# Antibody substitutions against a putative pre-16S rRNA nuclease

The target is a putative pre-16S rRNA nuclease from Pseudomonadota: MSERSFLAFDFGTRTVGVASGNTLTGTATPLTSLALQGDARWGAITRLLAEWRPDAIVVGVPFHPDGAAHVNTRRARRFAADLASRYGLPVHEVDERYTTTAARERGATDLDAAAAAIILEQFLANGS

The starting antibody Fv, with heavy (HC) and light (LC) chains each numbered sequentially: VH: EVQLVESGGGLVKPGGSLRLSCAASGFDDDDPYFHWVRQTPEKRLEWVATIDDEGDDKYFPDSVKGRFTISRDNAKNSLYLQMNSLRAEDTAVYYCAREMRLSENVYYYAMVVWGQGTTVTVSS VL: DIVMTQTPLSLSVTPGQPASISCKSSQRNPLGKGDPPGNWYLQKPGQSPQLLIYYASNRYSGVPDRFSGSGSGTDFTLKISRVEAEDVGVYYCMQLLLNINTFGGGTKVEIK

Structure prediction before any mutation:
């Protein structure tokens, strides 16, 4: 496995949760929530990528419970495409249907950052 | 099986304007971008415009920025390239191209579907 | 400005022989984590460009396995293990970085 370190994003239209993690520990750390839009949001993401210098990016993608896509599925995938287009790093998607309950079980106060960490831990557990 | 057909090319004098159209057989929600790419008489390929799926974000190289605009009409499955202040170096075959997602595991994408092209000649 | 430098400018190949085309990007990834994979296109005479290879080494659906791509960083290579008559045309590499699409200058492949 050539990819060792990651930043993960839980995309939302108003906020984006961010977490970091790696294959050595197999765990993820909530970092921050970005309550920014437009160019300001992209500037903040650029600074995070420059600081953490991940090998790849992970994005959570929400679906209806039956697996059907909805408007937020498209928005998350569009965000993933924009990340790939801007930064030239591999971008992986994670199906969020299996992550949401764990964030609340942790008692996290920054639910967006905690959700990003859970997304990343699910990705790491699957051996990628 | 998306198909793209360009139209609107022709002969125009320097300083003139021309509007190109690209008719698509349909749009796919998972395909984030459409592009215009031109091929010069020297056979170079040059990207000239990108538009996203909702028409919110648009990108251009410096060579056409401020002179070209891109738009889309999703109800008509159509893309448009408005070219103003045309110059001799804008002479080319203009293609529209659809970017498509190519992998389920990693987000890979490329310009997969290309139209047949429409020719623009800018000459006195 | 990003420049994709493609070599050679032309190849004349005996049928059944291998061919190799190189592409080098002038732009390193500003994050210092390798460079985005290059894509490869073929434009056959009288046709629109068609995708051959995406993200350096992935063969697009329907592309024969005699085509292979490799590379990382700023350097990418397309190889044809045995050139056939239908492989004639102009080959272009392409990179997307910072929302800018940049094509190489092209390599014309002909049969001797």
């Amino acid at each position: 496995m050539s990819e060792r370190s990651f930043l993960a994003f839980d995309f939302g239209t108003r906020t984006v949760g961010v977490a970091s993690g790696n294959t050595l520990t197999g765990t993820a750390t909530p970092l921050t929530s970005l309550a920014l839009q437009g160019d300001a949001r992209w500037g903040a993401i650029t600074r995070l990528l420059a600081e953490w210098r991940p090998d790849a990016i992970v994005v959570g993608v929400p679906f209806h419970p039956d697996g059907a896509a909805h408007v937020n599925t498209r928005r998350a995938r569009r965000f993933a495409a924009d990340l790939a287009s801007r930064y030239g790093l591999p971008v992986h998607e994670v199906d969020e249907r299996y992550t949401t309950t764990a964030a609340r079980e942790r008692g996290a106060t920054d639910l967006d950052a905690a959700a990003a960490a859970i997304i990343l831990e699910q990705f790491l557990a699957n051996g990628s | 099986e998306v198909q793209l057909v360009e139209s609107g090319g022709g002969l125009v004098k320097p300083g003139g304007s021309l509007r190109l159209s690209c008719a698509a057989s349909g749009f796919d929600d998972d395909d984030p971008y459409f592009h215009w790419v031109r091929q010069t008489p020297e056979k170079r390929l040059e990207w000239v415009a990108t538009i996203d799926d909702e028409g919110d974000d648009k990108y251009f190289p410096d060579s056409v920025k401020g002179r070209f605009t891109i738009s889309r009409d999703n109800a008509k499955n159509s893309l448009y390239l408005q070219m103003n202040s045309l110059r001799a170096e804008d002479t080319a075959v203009y293609y529209c191209a659809r970017e498509m997602r190519l992998s389920e595991n990693v987000y890979y994408y490329a310009m997969v579907v290309w139209g047949q092209g429409t020719t623009v000649t800018v000459s006195s | 400005d990003i420049v994709m430098t493609q070599t050679p400018l032309s190849l004349s190949v005996t049928p059944g022989q291998p061919a190799s085309i190189s592409c080098k990007s002038s732009q390193r990834n500003p994050l210092g984590k390798g460079d985005p994979p290059g894509n490869w296109y073929l434009q056959k005479p009288g046709q629109s460009p068609q995708l051959l290879i995406y993200y350096a080494s992935n063969r697009y659906s329907g592309v024969p396995d005699r085509f292979s791509g490799s590379g990382s960083g700023t350097d990418f290579t397309l190889k044809i293990s045995r050139v056939e008559a239908e492989d004639v045309g102009v080959y272009y590499c392409m990179q997307l970085l910072l929302n800018i699409n940049t094509f190489g200058g092209g390599t014309k492949v002909e049969i001797k």

All structures and binding effects here are computed predictions, not experimental measurements.

## The heavy-chain loops

Problem 1. What does HC D53Y, in CDR-H2, do to the complex?

Solution. Predicted binding is essentially unchanged, so the starting design remains the parent. HC D53 forms a salt bridge with target R78, which tyrosine only grazes, and HC D30 also loses its bridge to target R77. HC D52 pairs with R78 too, which may cushion the loss.

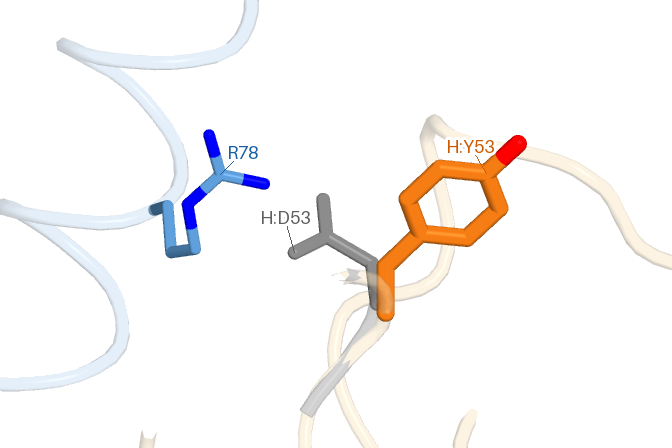
HC D53Y beside target R78, with the old side chain gray, the new one orange and target residues blue. Throughout, dashed lines are the polar contacts of just the one model drawn; the text goes by what most predictions agree on, which may be fewer bonds.

Problem 2. How does HC R101Q, in CDR-H3, fare?

Solution. It is predicted to destabilize the complex greatly and is dropped. HC R101 forms a salt bridge with target E93, despite lying near the positive target R77. The candidate cannot be placed reliably on the target, perhaps because neutral glutamine cannot supply that bridge.

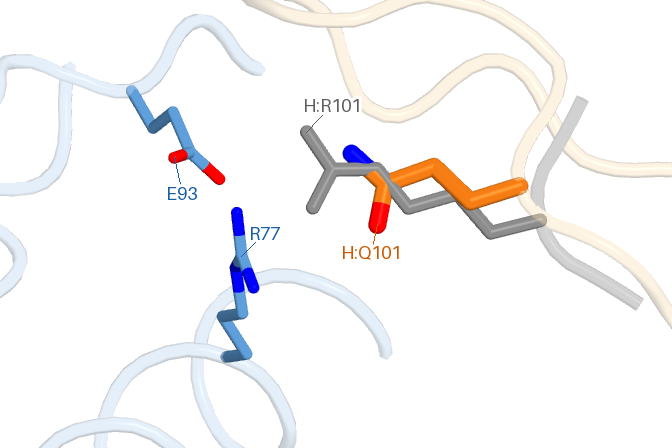
HC R101Q with target R77 and E93.

Problem 3. HC N105G removes a CDR-H3 side chain. What follows?

Solution. Predicted binding stays about level, and the parent is kept. Asparagine only brushes target H92 and E93, whereas glycine makes a backbone-to-backbone hydrogen bond with E93. HC Y107 gains packing against target R77 and A80 and a hydrogen bond to E93. Losses may offset this: the HC D29 salt bridge to target R74 and the LC L98 backbone bond to target S85 disappear.

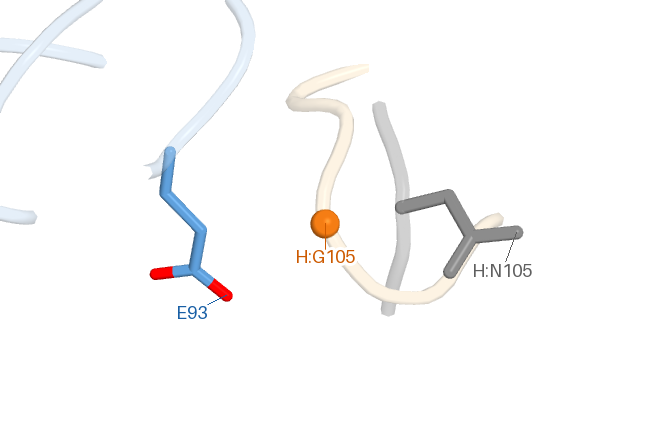
HC N105G with target E93.

Problem 4. What happens when HC R101Y puts an aromatic ring in CDR-H3?

Solution. Predicted binding is sharply reduced, and the parent stays. As with glutamine, no dependable bound structure emerges. Both replacements lack a positive charge, suggesting that arginine's pairing with target E93 outweighs any repulsion from target R77.

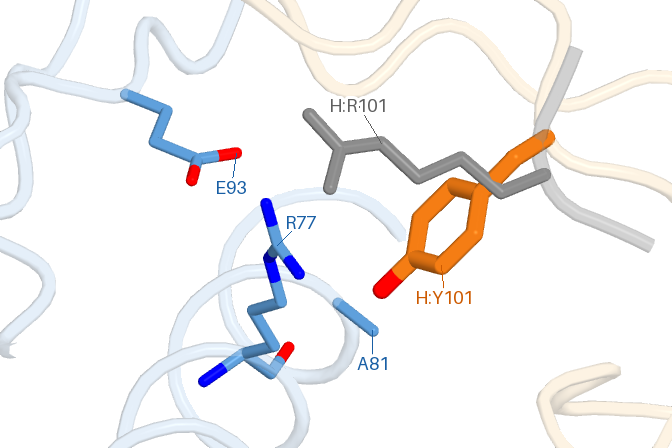
HC R101Y with target R77, A81 and E93.

Problem 5. What is the effect of HC Y109N, farther along CDR-H3?

Solution. The substitution is predicted to destabilize the complex severely and is discarded. HC Y109 has no persistent target contact, and the candidate's placement is uncertain, so contacts offer no explanation. The ring may support the loop's shape.

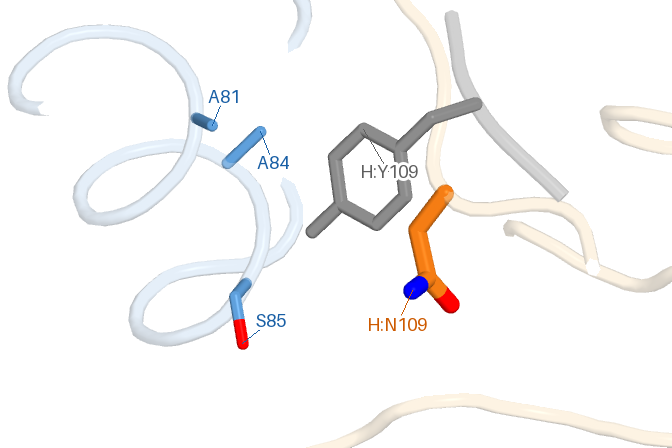
HC Y109N, overlaid on the parent's pose, with target A81, A84 and S85.

## Around the target helix bearing A81 and S85

Problem 6. How does the complex respond to LC L96F, in CDR-L3?

Solution. Predicted binding is greatly reduced, so leucine stays. LC L96 rests against target S85, while the phenylalanine candidate has no trustworthy binding geometry. Its larger, rigid ring may not fit against the helix.

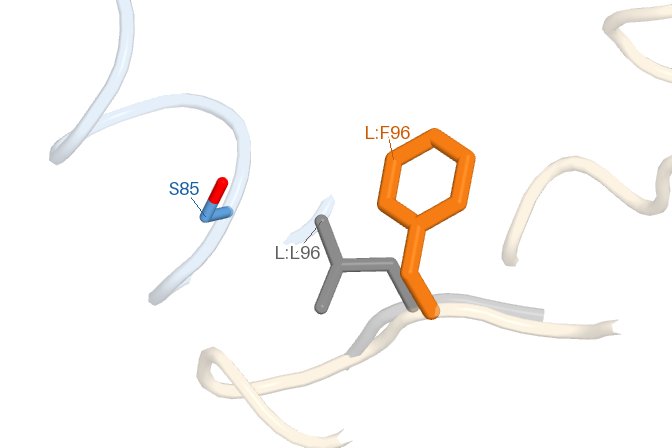
LC L96F with target S85.

Problem 7. What comes of HC P32Y, in CDR-H1?

Solution. Predicted binding is about the same, and the parent stands. Proline packs against target A81, whereas tyrosine leans on target R78. HC Y107 trades its packing on A81 for target R77, A80 and E93. HC D29 loses its bridge to target R74, and LC L31 its contact with target A50. Gains and losses appear to balance.

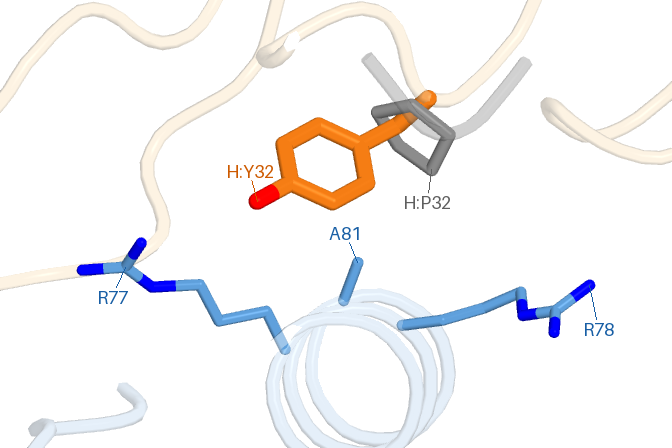
HC P32Y with target R77, R78 and A81.

## The light-chain loops near target G88

Problem 8. How does LC N29Y, in CDR-L1, compare with the parent?

Solution. Predicted binding is probably reduced, and the candidate is set aside. Asparagine hydrogen-bonds to the backbone of target Y87, while tyrosine instead lies against target G88. That packing may be poor compensation for a well-aimed polar bond.

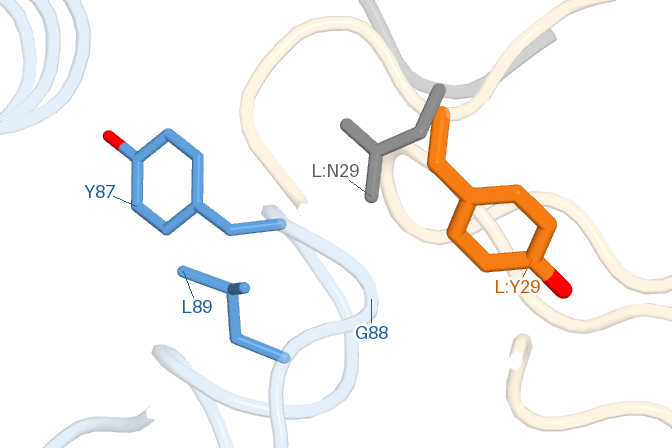
LC N29Y with target Y87, G88 and L89.

Problem 9. LC D35T removes a negative charge from CDR-L1. What results?

Solution. It is predicted to stabilize the complex, and this candidate becomes the parent. Both residues merely skim target G88. Elsewhere, HC Y107 gains packing against target R77 and A80 and a hydrogen bond to target E93, while HC D29 loses its bridge to target R74. Those shifts also accompany HC N105G without benefit, so the contacts leave this gain unexplained.

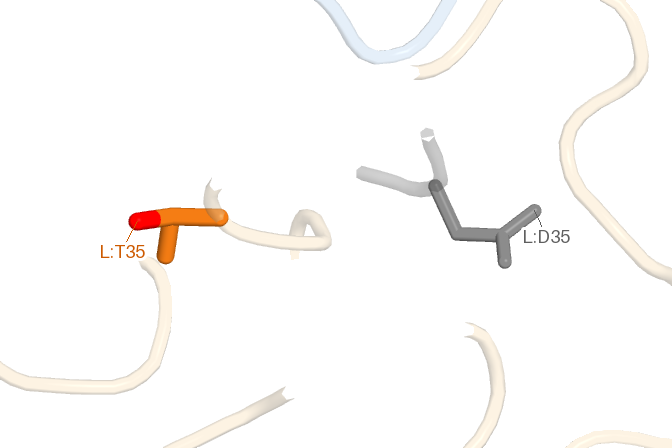
LC D35T, with the old binder overlaid on the new pose and no target residue near enough to draw.

Problem 10. With LC T35 in place, what does LC L97Y do in CDR-L3?

Solution. Predicted binding is reduced, and leucine is retained. It lightly touches target S85 through G88, whereas tyrosine brushes only R86 and Y87. HC Y33 shifts its packing from target A81 to S85, and LC L98 loses its backbone bond to S85. The bulkier ring may displace the neighboring backbone.

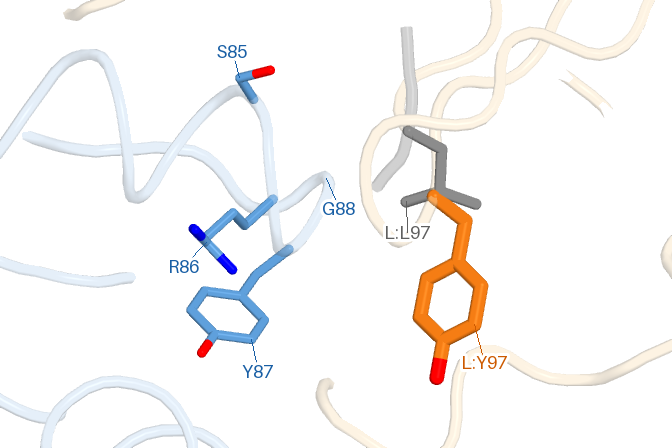
LC L97Y with target S85, R86, Y87 and G88.

## Heavy-chain contacts with target E93 and R78

Problem 11. How does HC N105G fare in CDR-H3 of the parent carrying LC T35?

Solution. Here it is predicted to destabilize the complex and is not kept. In this parent, asparagine already makes the backbone bond to target E93, and glycine simply preserves it. Glycine may therefore add flexibility with no new contact in return.

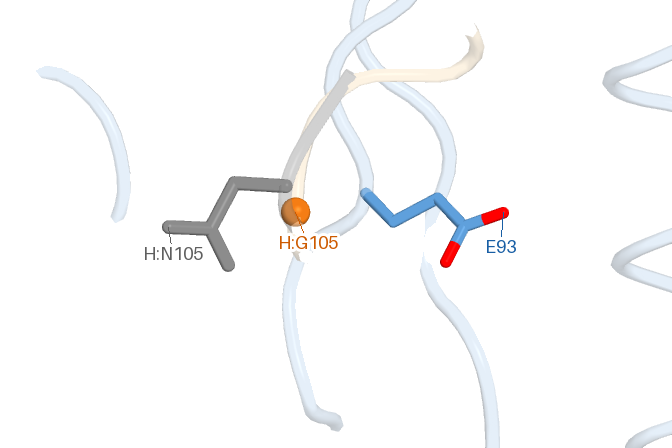
HC N105G beside target E93.

Problem 12. HC E54D shortens an acidic side chain in CDR-H2. What is the outcome?

Solution. Predicted binding is reduced, so glutamate remains. Either residue forms a salt bridge with target R78, though the candidate loses HC Y33 packing against target A81. The shorter reach might pull the loops out of position, but the bridge alone does not explain the result.

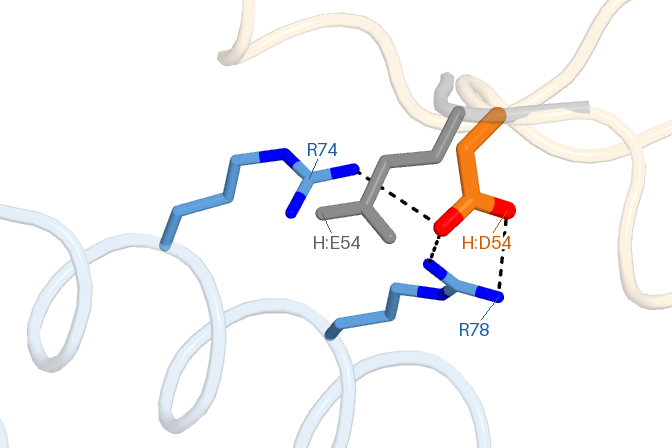
HC E54D with target R74 and R78.

## The target's L49 helix and E93 strand

Problem 13. What does LC L31F, in CDR-L1, do?

Solution. Predicted binding is greatly improved, making this candidate the parent. Leucine packs against target L49, A50 and Y87, and phenylalanine keeps those contacts while reaching target T46. The broader ring probably covers this largely nonpolar patch more fully. HC Y33 also gains packing against target S85, although the HC D56 salt bridge to target R78 and the LC L98 backbone bond to S85 are lost.

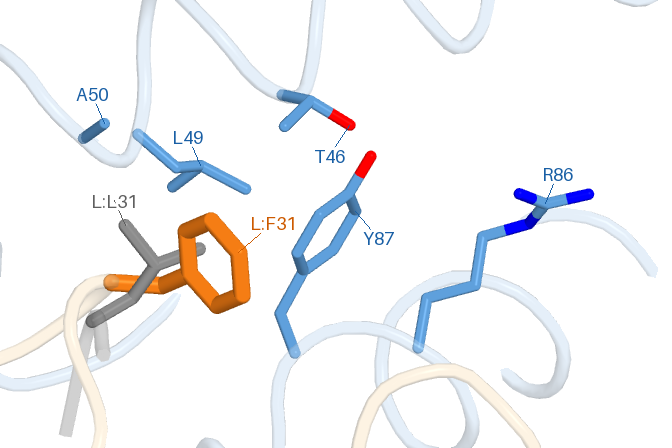
LC L31F with target T46, L49, A50, R86 and Y87.

Problem 14. What follows from HC N105H, in CDR-H3?

Solution. Predicted binding is effectively unchanged, and the parent is retained. Histidine keeps asparagine's backbone bond to target E93. A main-chain contact can plausibly tolerate either side chain, and neither brings glycine's flexibility.

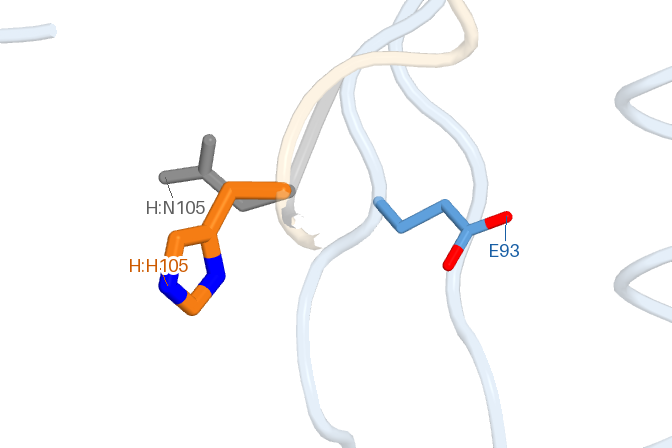
HC N105H with target E93.

## The whole interface

The best design carries LC D35T and LC L31F, with predicted binding greatly improved over the start: VH: EVQLVESGGGLVKPGGSLRLSCAASGFDDDDPYFHWVRQTPEKRLEWVATIDDEGDDKYFPDSVKGRFTISRDNAKNSLYLQMNSLRAEDTAVYYCAREMRLSENVYYYAMVVWGQGTTVTVSS VL: DIVMTQTPLSLSVTPGQPASISCKSSQRNPFGKGTPPGNWYLQKPGQSPQLLIYYASNRYSGVPDRFSGSGSGTDFTLKISRVEAEDVGVYYCMQLLLNINTFGGGTKVEIK

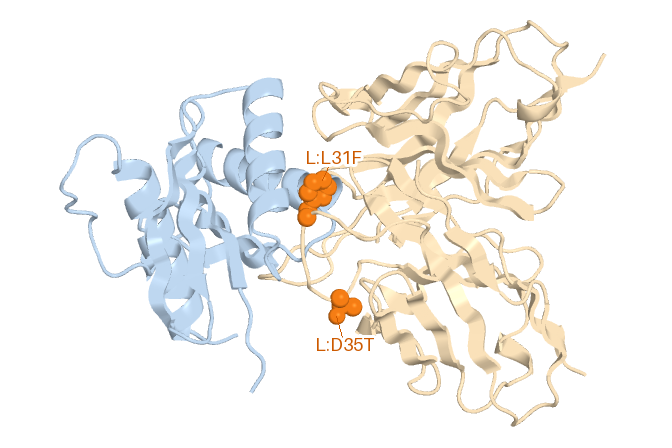
The whole complex, with the target pale blue, the binder pale orange and the LC D35T and LC L31F side chains as orange spheres.

On the light chain, the predictions favor a broad hydrophobic ring at LC 31, against target T46, L49, A50 and Y87. They also favor threonine over aspartate at LC 35, leucine over the aromatics tried at LC 96 and 97, and probably asparagine at LC 29 for bonding to the target backbone. LC L98 and N99 add hydrogen bonds to target R86 and S85, respectively.

On the heavy chain, they favor positive HC R101 opposite target E93, with HC N105, V106 and Y107 lying along the target's V91–E93 strand. Histidine also serves at HC 105. Acidic CDR-H2 residues meet target R78, although HC D53 is replaceable and glutamate is preferred to aspartate at HC 54.

The predictions argue against removing the charge at HC 101, putting glycine at HC 105 once its backbone bond exists, or trading HC Y109 for asparagine, despite that ring's lack of a lasting target contact.